# Substitutions in a minibinder against a putative metal-sulfur cluster biosynthetic enzyme

The target was a bacterial putative metal-sulfur cluster biosynthetic enzyme.

Target sequence: MVTESDVVEALHGVEDPELGMDIVELGLFYEAEIDGPNVKIIHSLTSMGCPAGPMIQESIHDAVAALPGVEAVEVELTFDPPWTPDKMSEDAKFILGFG

Starting binder sequence: NHLSPLERRKEALRRQIRRLIKRHIQASQRLINRRLGAGTGAARYAMMLVKRDMFHIVKAMKRMSERDLKAVKRGLQQAVRALRRAVNQ

A model of the two together, with the target as the first chain:
Amino acid sequence: MVTESDVVEALHGVEDPELGMDIVELGLFYEAEIDGPNVKIIHSLTSMGCPAGPMIQESIHDAVAALPGVEAVEVELTFDPPWTPDKMSEDAKFILGFG
Amino acid sequence: NHLSPLERRKEALRRQIRRLIKRHIQASQRLINRRLGAGTGAARYAMMLVKRDMFHIVKAMKRMSERDLKAVKRGLQQAVRALRRAVNQ
């Protein structure tokens, strides 16, 4: 049985190629909806025009689909709420100069 | 403060490493701007790689031994000195 903790650990392997940091640390992962073997990931991007969006979505799909017990993955991009730098971890903010 | 003496020494090393990381990023930015041109795509890409490497150090040091933390500190000190010399040439 896949858990949210399993999903979050897998998503630490998904990096934003513009920033070189994983999307969990960047606060781009918003929610996992788990219904048995069916997982839906809700995420954002640092800007609406981020050219890396499709690559990030593909990486999310592949990382979650590789988890034992997962049979289907949906990846949903949202800007509601919009991402802000406040969503980053303290470590990410330190490196990027926000803290 | 209920940290063991070992954990206190490790936390002190982590603080020192964080200061060195900030210096490394700053010196790298100056060197990269001089060599590649401030605001260019090449300079932005080079700085992304520097920051990515520094971020991975920050994450990894949470689980390092005191010996490994000391080694990271020494390596960063050497790198910062080399970067500052290159900036000032």
């Amino acid at each position: 049985m896949v858990t949210e903790s399993d999903v979050v650990e897998a998503l630490h392997g998904v990096e934003d190629p513009e920033l070189g940091m994983d999307i969990v640390e960047l606060g781009l992962f918003y929610e996992a909806e788990i219904d048995g073997p069916n997982v839906k990931i809700i995420h954002s991007l640092t800007s609406m025009g981020c050219p890396a969006g499709p690559m990030i979505q593909e990486s999310i799909h592949d990382a979650v689909a590789a988890l034992p017990g997962v049979e289907a993955v949906e990846v949903e991009l949202t800007f509601d709420p919009p991402w802000t730098p406040d969503k980053m971890s303290e470590d990410a903010k330190f490196i990027l100069g926000f803290g | 403060n209920h940290l063991s003496p070992l954990e206190r020494r490790k936390e002190a090393l982590r603080r020192q490493i964080r200061r060195l990381i900030k210096r490394h990023i700053q010196a790298s930015q100056r060197l990269i701007n001089r060599r590649l041109g401030a605001g260019t795509g090449a300079a932005r890409y080079a700085m992304m790689l520097v920051k990515r490497d520094m971020f991975h150090i920050v994450k990894a040091m949470k689980r390092m031994s005191e010996r490994d933390l000391k080694a990271v500190k020494r390596g960063l000190q050497q790198a910062v000195r080399a970067l500052r010399r290159a900036v000032n040439q």

All structures and binding effects described here were computed, and none was measured.

## Candidate 1

The binder substitutions p.Glu11Ala, p.Arg34Lys, p.Arg44Lys and p.Lys51Tyr gave a predicted gain over the starting design, and this candidate became the running best. Only position 51, in helix 2, had steady target contact. Lysine there had rested against target Ile95, whereas tyrosine also reached Leu96, its ring plausibly covering more nonpolar surface. Elsewhere, binder Lys22, Ile25 and Met48 gained contacts with target Phe94, Ile95 and Glu18, respectively. No single substitution could be credited.

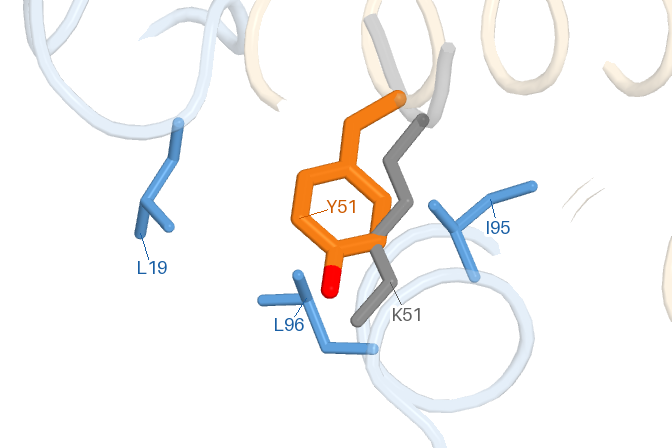
The p.Lys51Tyr site with target Leu19, Ile95 and Leu96, showing the old side chain in gray, the new one in orange and target residues in blue. Throughout, dashed lines are the polar contacts of just the one model drawn; a bond that most other predictions lack is treated as absent in the text.

## Candidate 2

With p.Arg52Tyr and p.Phe55Tyr, computed binding went down, so neither was kept. In helix 2, binder Arg52 had formed a salt bridge with target Glu15, while Phe55 had nestled among target Met21, Glu25, Asp91, Ala92 and Ile95. The candidate could not be placed reliably on the target. Losing the charge pair or burying a new hydroxyl may have been responsible.

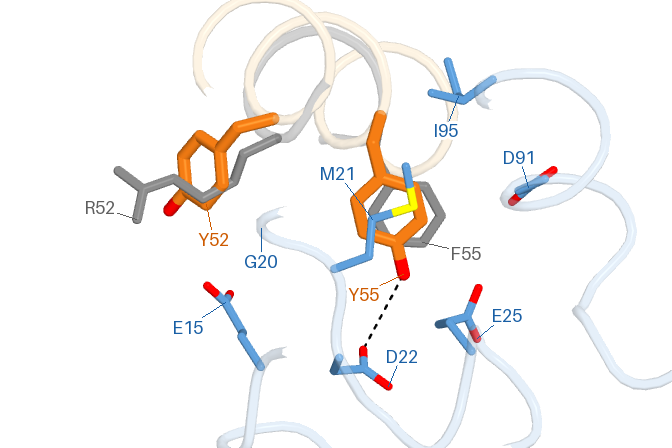
The p.Phe55Tyr and p.Arg52Tyr sites with target Glu15, Met21, Glu25, Asp91 and Ile95.

## Candidate 3

Combining p.Arg18Ser, p.Met48Ile, p.Lys59Asn and p.Lys62Tyr made a design far inferior to the running best by the score. Binder Arg18, in helix 1, had lain against target Phe94. In helix 2, Met48 had covered target Glu18, Leu19 and Gly20, Lys59 had grazed target Asp91, and Lys62 had formed a salt bridge with it. No dependable complex emerged, leaving lost packing and lost positive charge both possible causes.

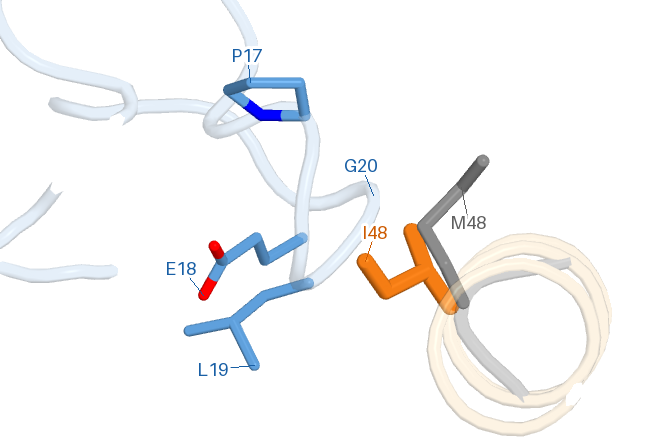
The p.Met48Ile variant laid onto the earlier design's pose, with target Pro17 through Gly20.

## Candidate 4

The set p.Lys22Arg, p.Met48Phe, p.Tyr51Asn and p.Gln77Glu brought a large predicted loss and was dropped. Binder Lys22 had touched target Phe94, Met48 the target loop at Glu18 to Gly20, and Tyr51 target Ile95 and Leu96. Gln77, in binder helix 3, had no lasting contact. The new binding arrangement was uncertain, but a rigid ring may have fitted the loop less well than flexible methionine.

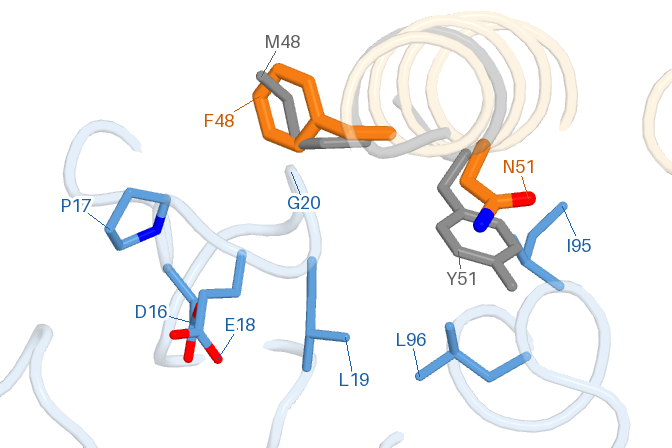
The p.Met48Phe and p.Tyr51Asn sites with target Asp16 through Gly20, Ile95 and Leu96.

## Candidate 5

Carrying p.Met48Leu alone, the binder was predicted to bind much more weakly, and the running best stood. Methionine had stretched along target Glu18, Leu19 and Gly20, but with leucine the model found no convincing placement. Both side chains are nonpolar and similar in size, which suggested that this loop favored methionine's longer, unbranched shape.

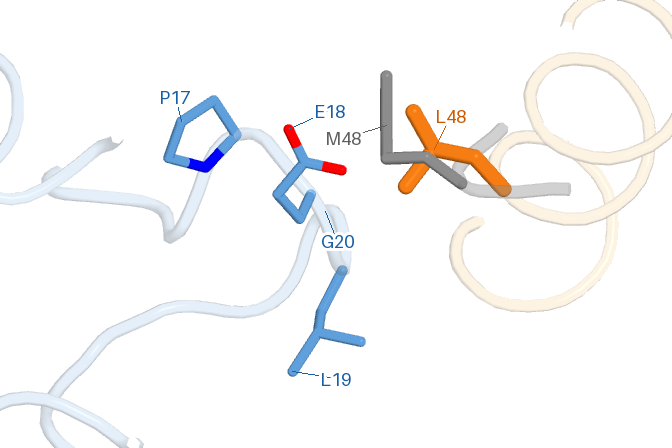
The p.Met48Leu site with target Pro17 through Gly20.

## Candidate 6

After p.Arg18Phe, p.Lys22Leu, p.Met54Tyr and p.Val58Lys, computed binding fell sharply, and the set was discarded. Binder Arg18, Lys22 and Val58 had all met target Phe94. Val58 had also touched target Asp91, and binder Met54 had only brushed target Ile95. Remodelling the surface around Phe94 may have spoiled its fit, although the complex was too uncertain to show this.

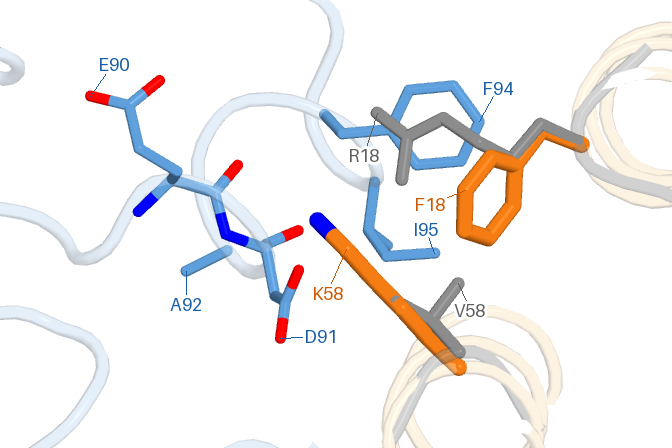
The variant with p.Val58Lys and p.Arg18Phe laid onto the earlier design's pose, with target Asp91, Phe94 and Ile95.

## Candidate 7

With p.Tyr51Asn and p.Met54Gly, computed binding went up, and both helix 2 substitutions entered the running best. Binder Asn51 retained the contact with target Ile95 but not Leu96, and Gly54, like methionine, only skimmed Ile95. Binder Met48 also lost touch with target Glu18. These reduced contacts did not explain the gain.

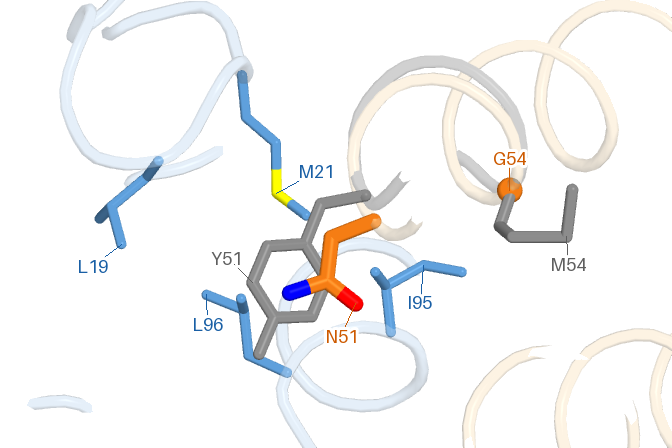
The p.Tyr51Asn and p.Met54Gly sites with target Leu19, Met21, Ile95 and Leu96.

## Candidate 8

The single substitution p.Arg30Ile proved superior by the score and was carried forward. Neither arginine nor isoleucine at this helix 1 position touched the target consistently, so the interface offered no explanation.

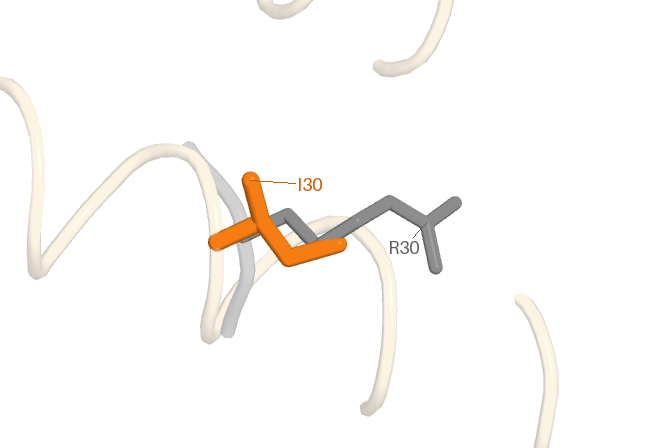
The p.Arg30Ile site, with no target residue near enough to draw.

## Candidate 9

With p.Phe55His, the modelled interface deteriorated greatly, and the running best kept phenylalanine. Histidine still met target Met21, Glu25, Asp91 and Ile95 and added a hydrogen bond to Glu25, but it lost Ala92 and the binder shifted. The hydrogen bond apparently could not compensate for a smaller, more polar ring between target Met21 and Ile95.

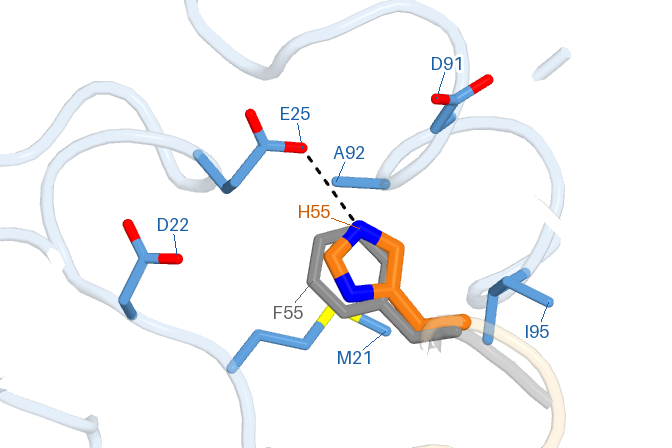
The p.Phe55His site with target Met21, Glu25, Asp91, Ala92 and Ile95.

## Candidate 10

On its own, p.Met48Phe caused a large predicted loss and was not retained. Methionine had lain over target Leu19 and Gly20, whereas phenylalanine left the binder without a well-defined position. This isolated a substitution from candidate 4 and suggested that the target loop accommodated a bulky ring poorly.

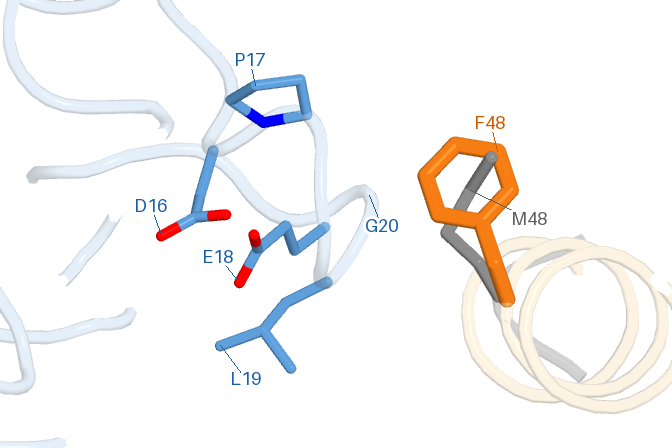
The p.Met48Phe site with target Asp16 through Gly20.

## Candidate 11

The binder bearing p.Asn51Tyr and p.Asp53Thr was predicted to bind more tightly and became the running best. Tyrosine again spanned target Ile95 and Leu96, where asparagine had reached only Ile95. Binder Phe55 lost its contact with target Ala92, and position 53, in helix 2, had no steady contact before or after. Broader nonpolar packing may have helped, as may removing a negative charge from a binder facing an acidic target, but the two were not separated.

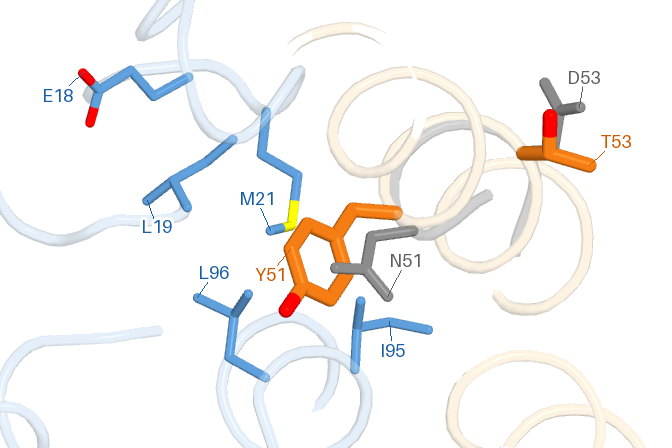
The p.Asn51Tyr and p.Asp53Thr sites with target Glu18, Leu19, Met21, Ile95 and Leu96.

## Candidate 12

Pairing p.Met48Phe with p.Arg84Glu sent computed binding far down, leaving the running best unchanged. Binder Met48 had by then regained target Glu18 alongside Leu19 and Gly20, and phenylalanine touched these and Pro17 too. Position 84, in binder helix 3, had no persistent contact in either form. Candidate 10 made phenylalanine the likelier cause, suggesting that wider contact need not mean a better fit.

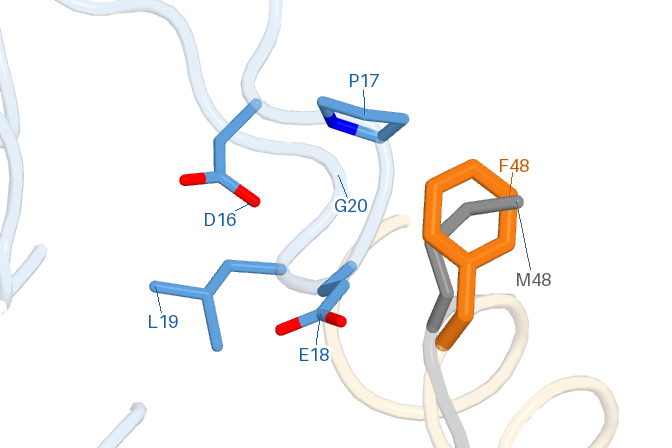
The p.Met48Phe site with target Asp16, Pro17, Glu18, Leu19 and Gly20.

## Candidate 13

The substitution p.Phe55Asn was far inferior by the score and was set aside. Phenylalanine had bridged target Met21 and Glu25 on one side and Asp91 and Ile95 on the other, while asparagine yielded no trustworthy complex. As with histidine, a smaller polar group probably could not replace the nonpolar ring.

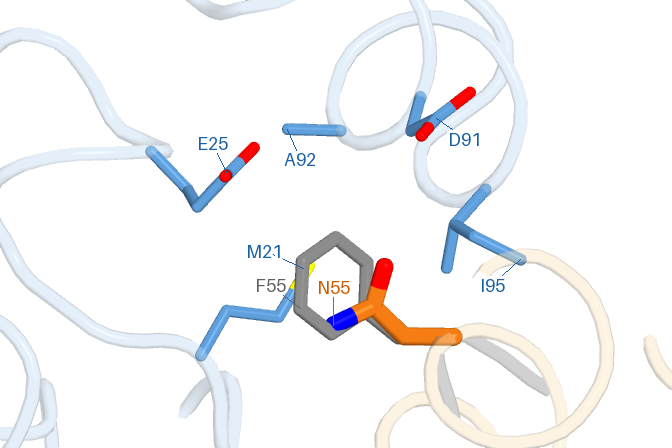
The p.Phe55Asn variant laid onto the earlier design's pose, with target Met21, Glu25, Asp91, Ala92 and Ile95.

## Candidate 14

Together, p.Tyr51Ile and p.Val58Phe produced a large predicted loss, and neither was carried forward. Binder Tyr51 had covered target Ile95 and Leu96, and Val58 had fitted against target Asp91 and Phe94. The candidate's placement was unreliable. Crowding at position 58 would agree with candidate 6, but valine was never replaced alone.

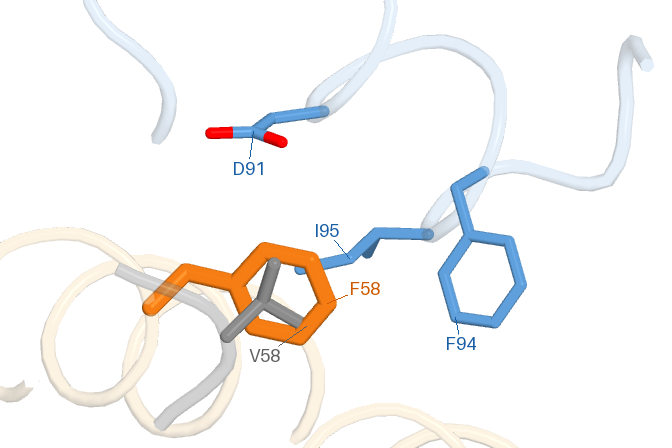
The p.Val58Phe site with target Asp91, Phe94 and Ile95.

## Candidate 15

With p.Arg18His and p.Lys59Gln, computed binding stayed about level, and the running best was not replaced. Histidine preserved arginine's contact with target Phe94. Binder Lys59 had formed salt bridges with target Glu25 and Asp91, which glutamine exchanged for a hydrogen bond to Asp91. Those salt bridges therefore seemed dispensable, unless the two substitutions offset each other.

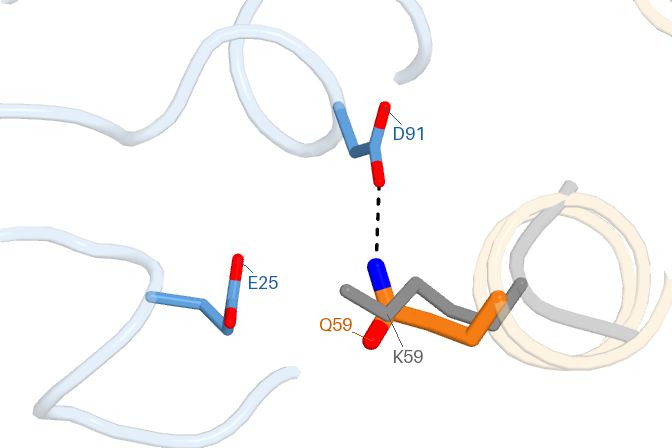
The p.Lys59Gln site with target Glu25 and Asp91.

## Candidate 16

Given p.His24Tyr and p.Val87Ile, the binder was predicted to bind far more weakly, and both were rejected. Neither position 24, in helix 1, nor position 87, in helix 3, had steady target contact before or after, so the contacts left this loss unexplained.

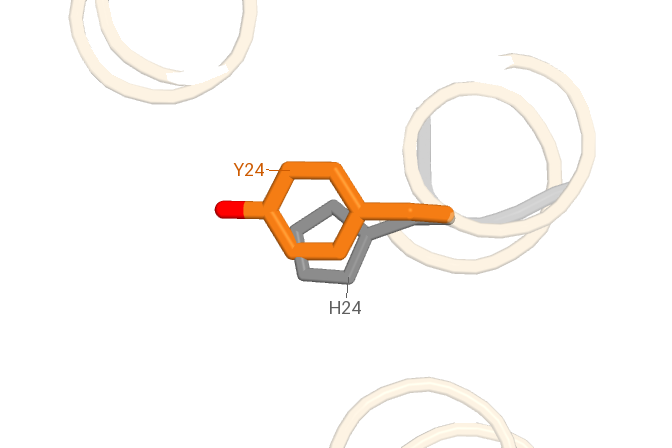
The p.His24Tyr site, with no target residue near enough to draw.

## Final design

Candidate 11 was the overall best, far superior to the starting design by the score. It carried p.Glu11Ala, p.Arg30Ile, p.Arg34Lys, p.Arg44Lys, p.Lys51Tyr, p.Asp53Thr and p.Met54Gly, and its interface was modelled with confidence.

Final binder sequence: NHLSPLERRKAALRRQIRRLIKRHIQASQILINKRLGAGTGAAKYAMMLVYRTGFHIVKAMKRMSERDLKAVKRGLQQAVRALRRAVNQ

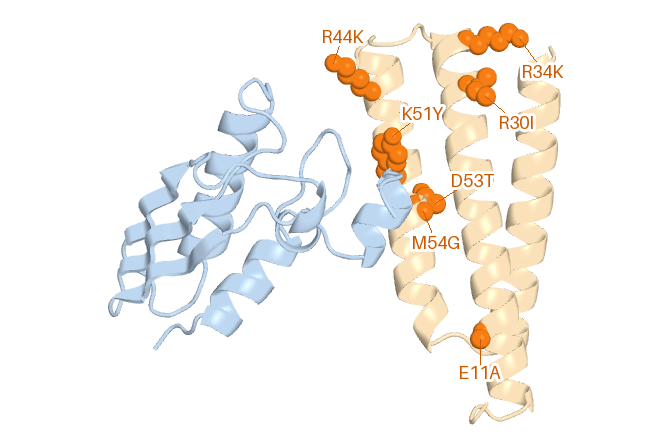
The whole final complex, with the target pale blue, the binder pale orange and side chains that differ from the start as orange spheres.

## What the predictions favored

Binder helix 2 carried most of the modelled interface. The clearest preferences were for flexible, unbranched Met48 against the target loop at Glu18 to Gly20, and for nonpolar, aromatic Phe55 between target Met21 and Ile95. Binder Tyr51, covering target Ile95 and Leu96, accompanied two predicted gains, although asparagine there accompanied another. Compact Val58 in the binder appeared suited to target Asp91 and Phe94, while helix 1 supplied Arg18, Ile21 and Lys22 around target Phe94, and Ile25 against target Ile95.

Basic binder side chains complemented the target's acids: Arg52 paired with target Glu15, Lys59 with target Glu25 and Asp91, and Lys62 with target Asp91. None was tested alone, and glutamine at 59 was tolerated alongside histidine at 18.

The predictions argued against branched or aromatic residues at binder position 48 and smaller polar ones at 55. With less certainty, they also disfavored enlarging position 58 or removing the charges at 52 and 62. Positions without target contact could not be assumed neutral, since substitutions there moved computed binding in both directions.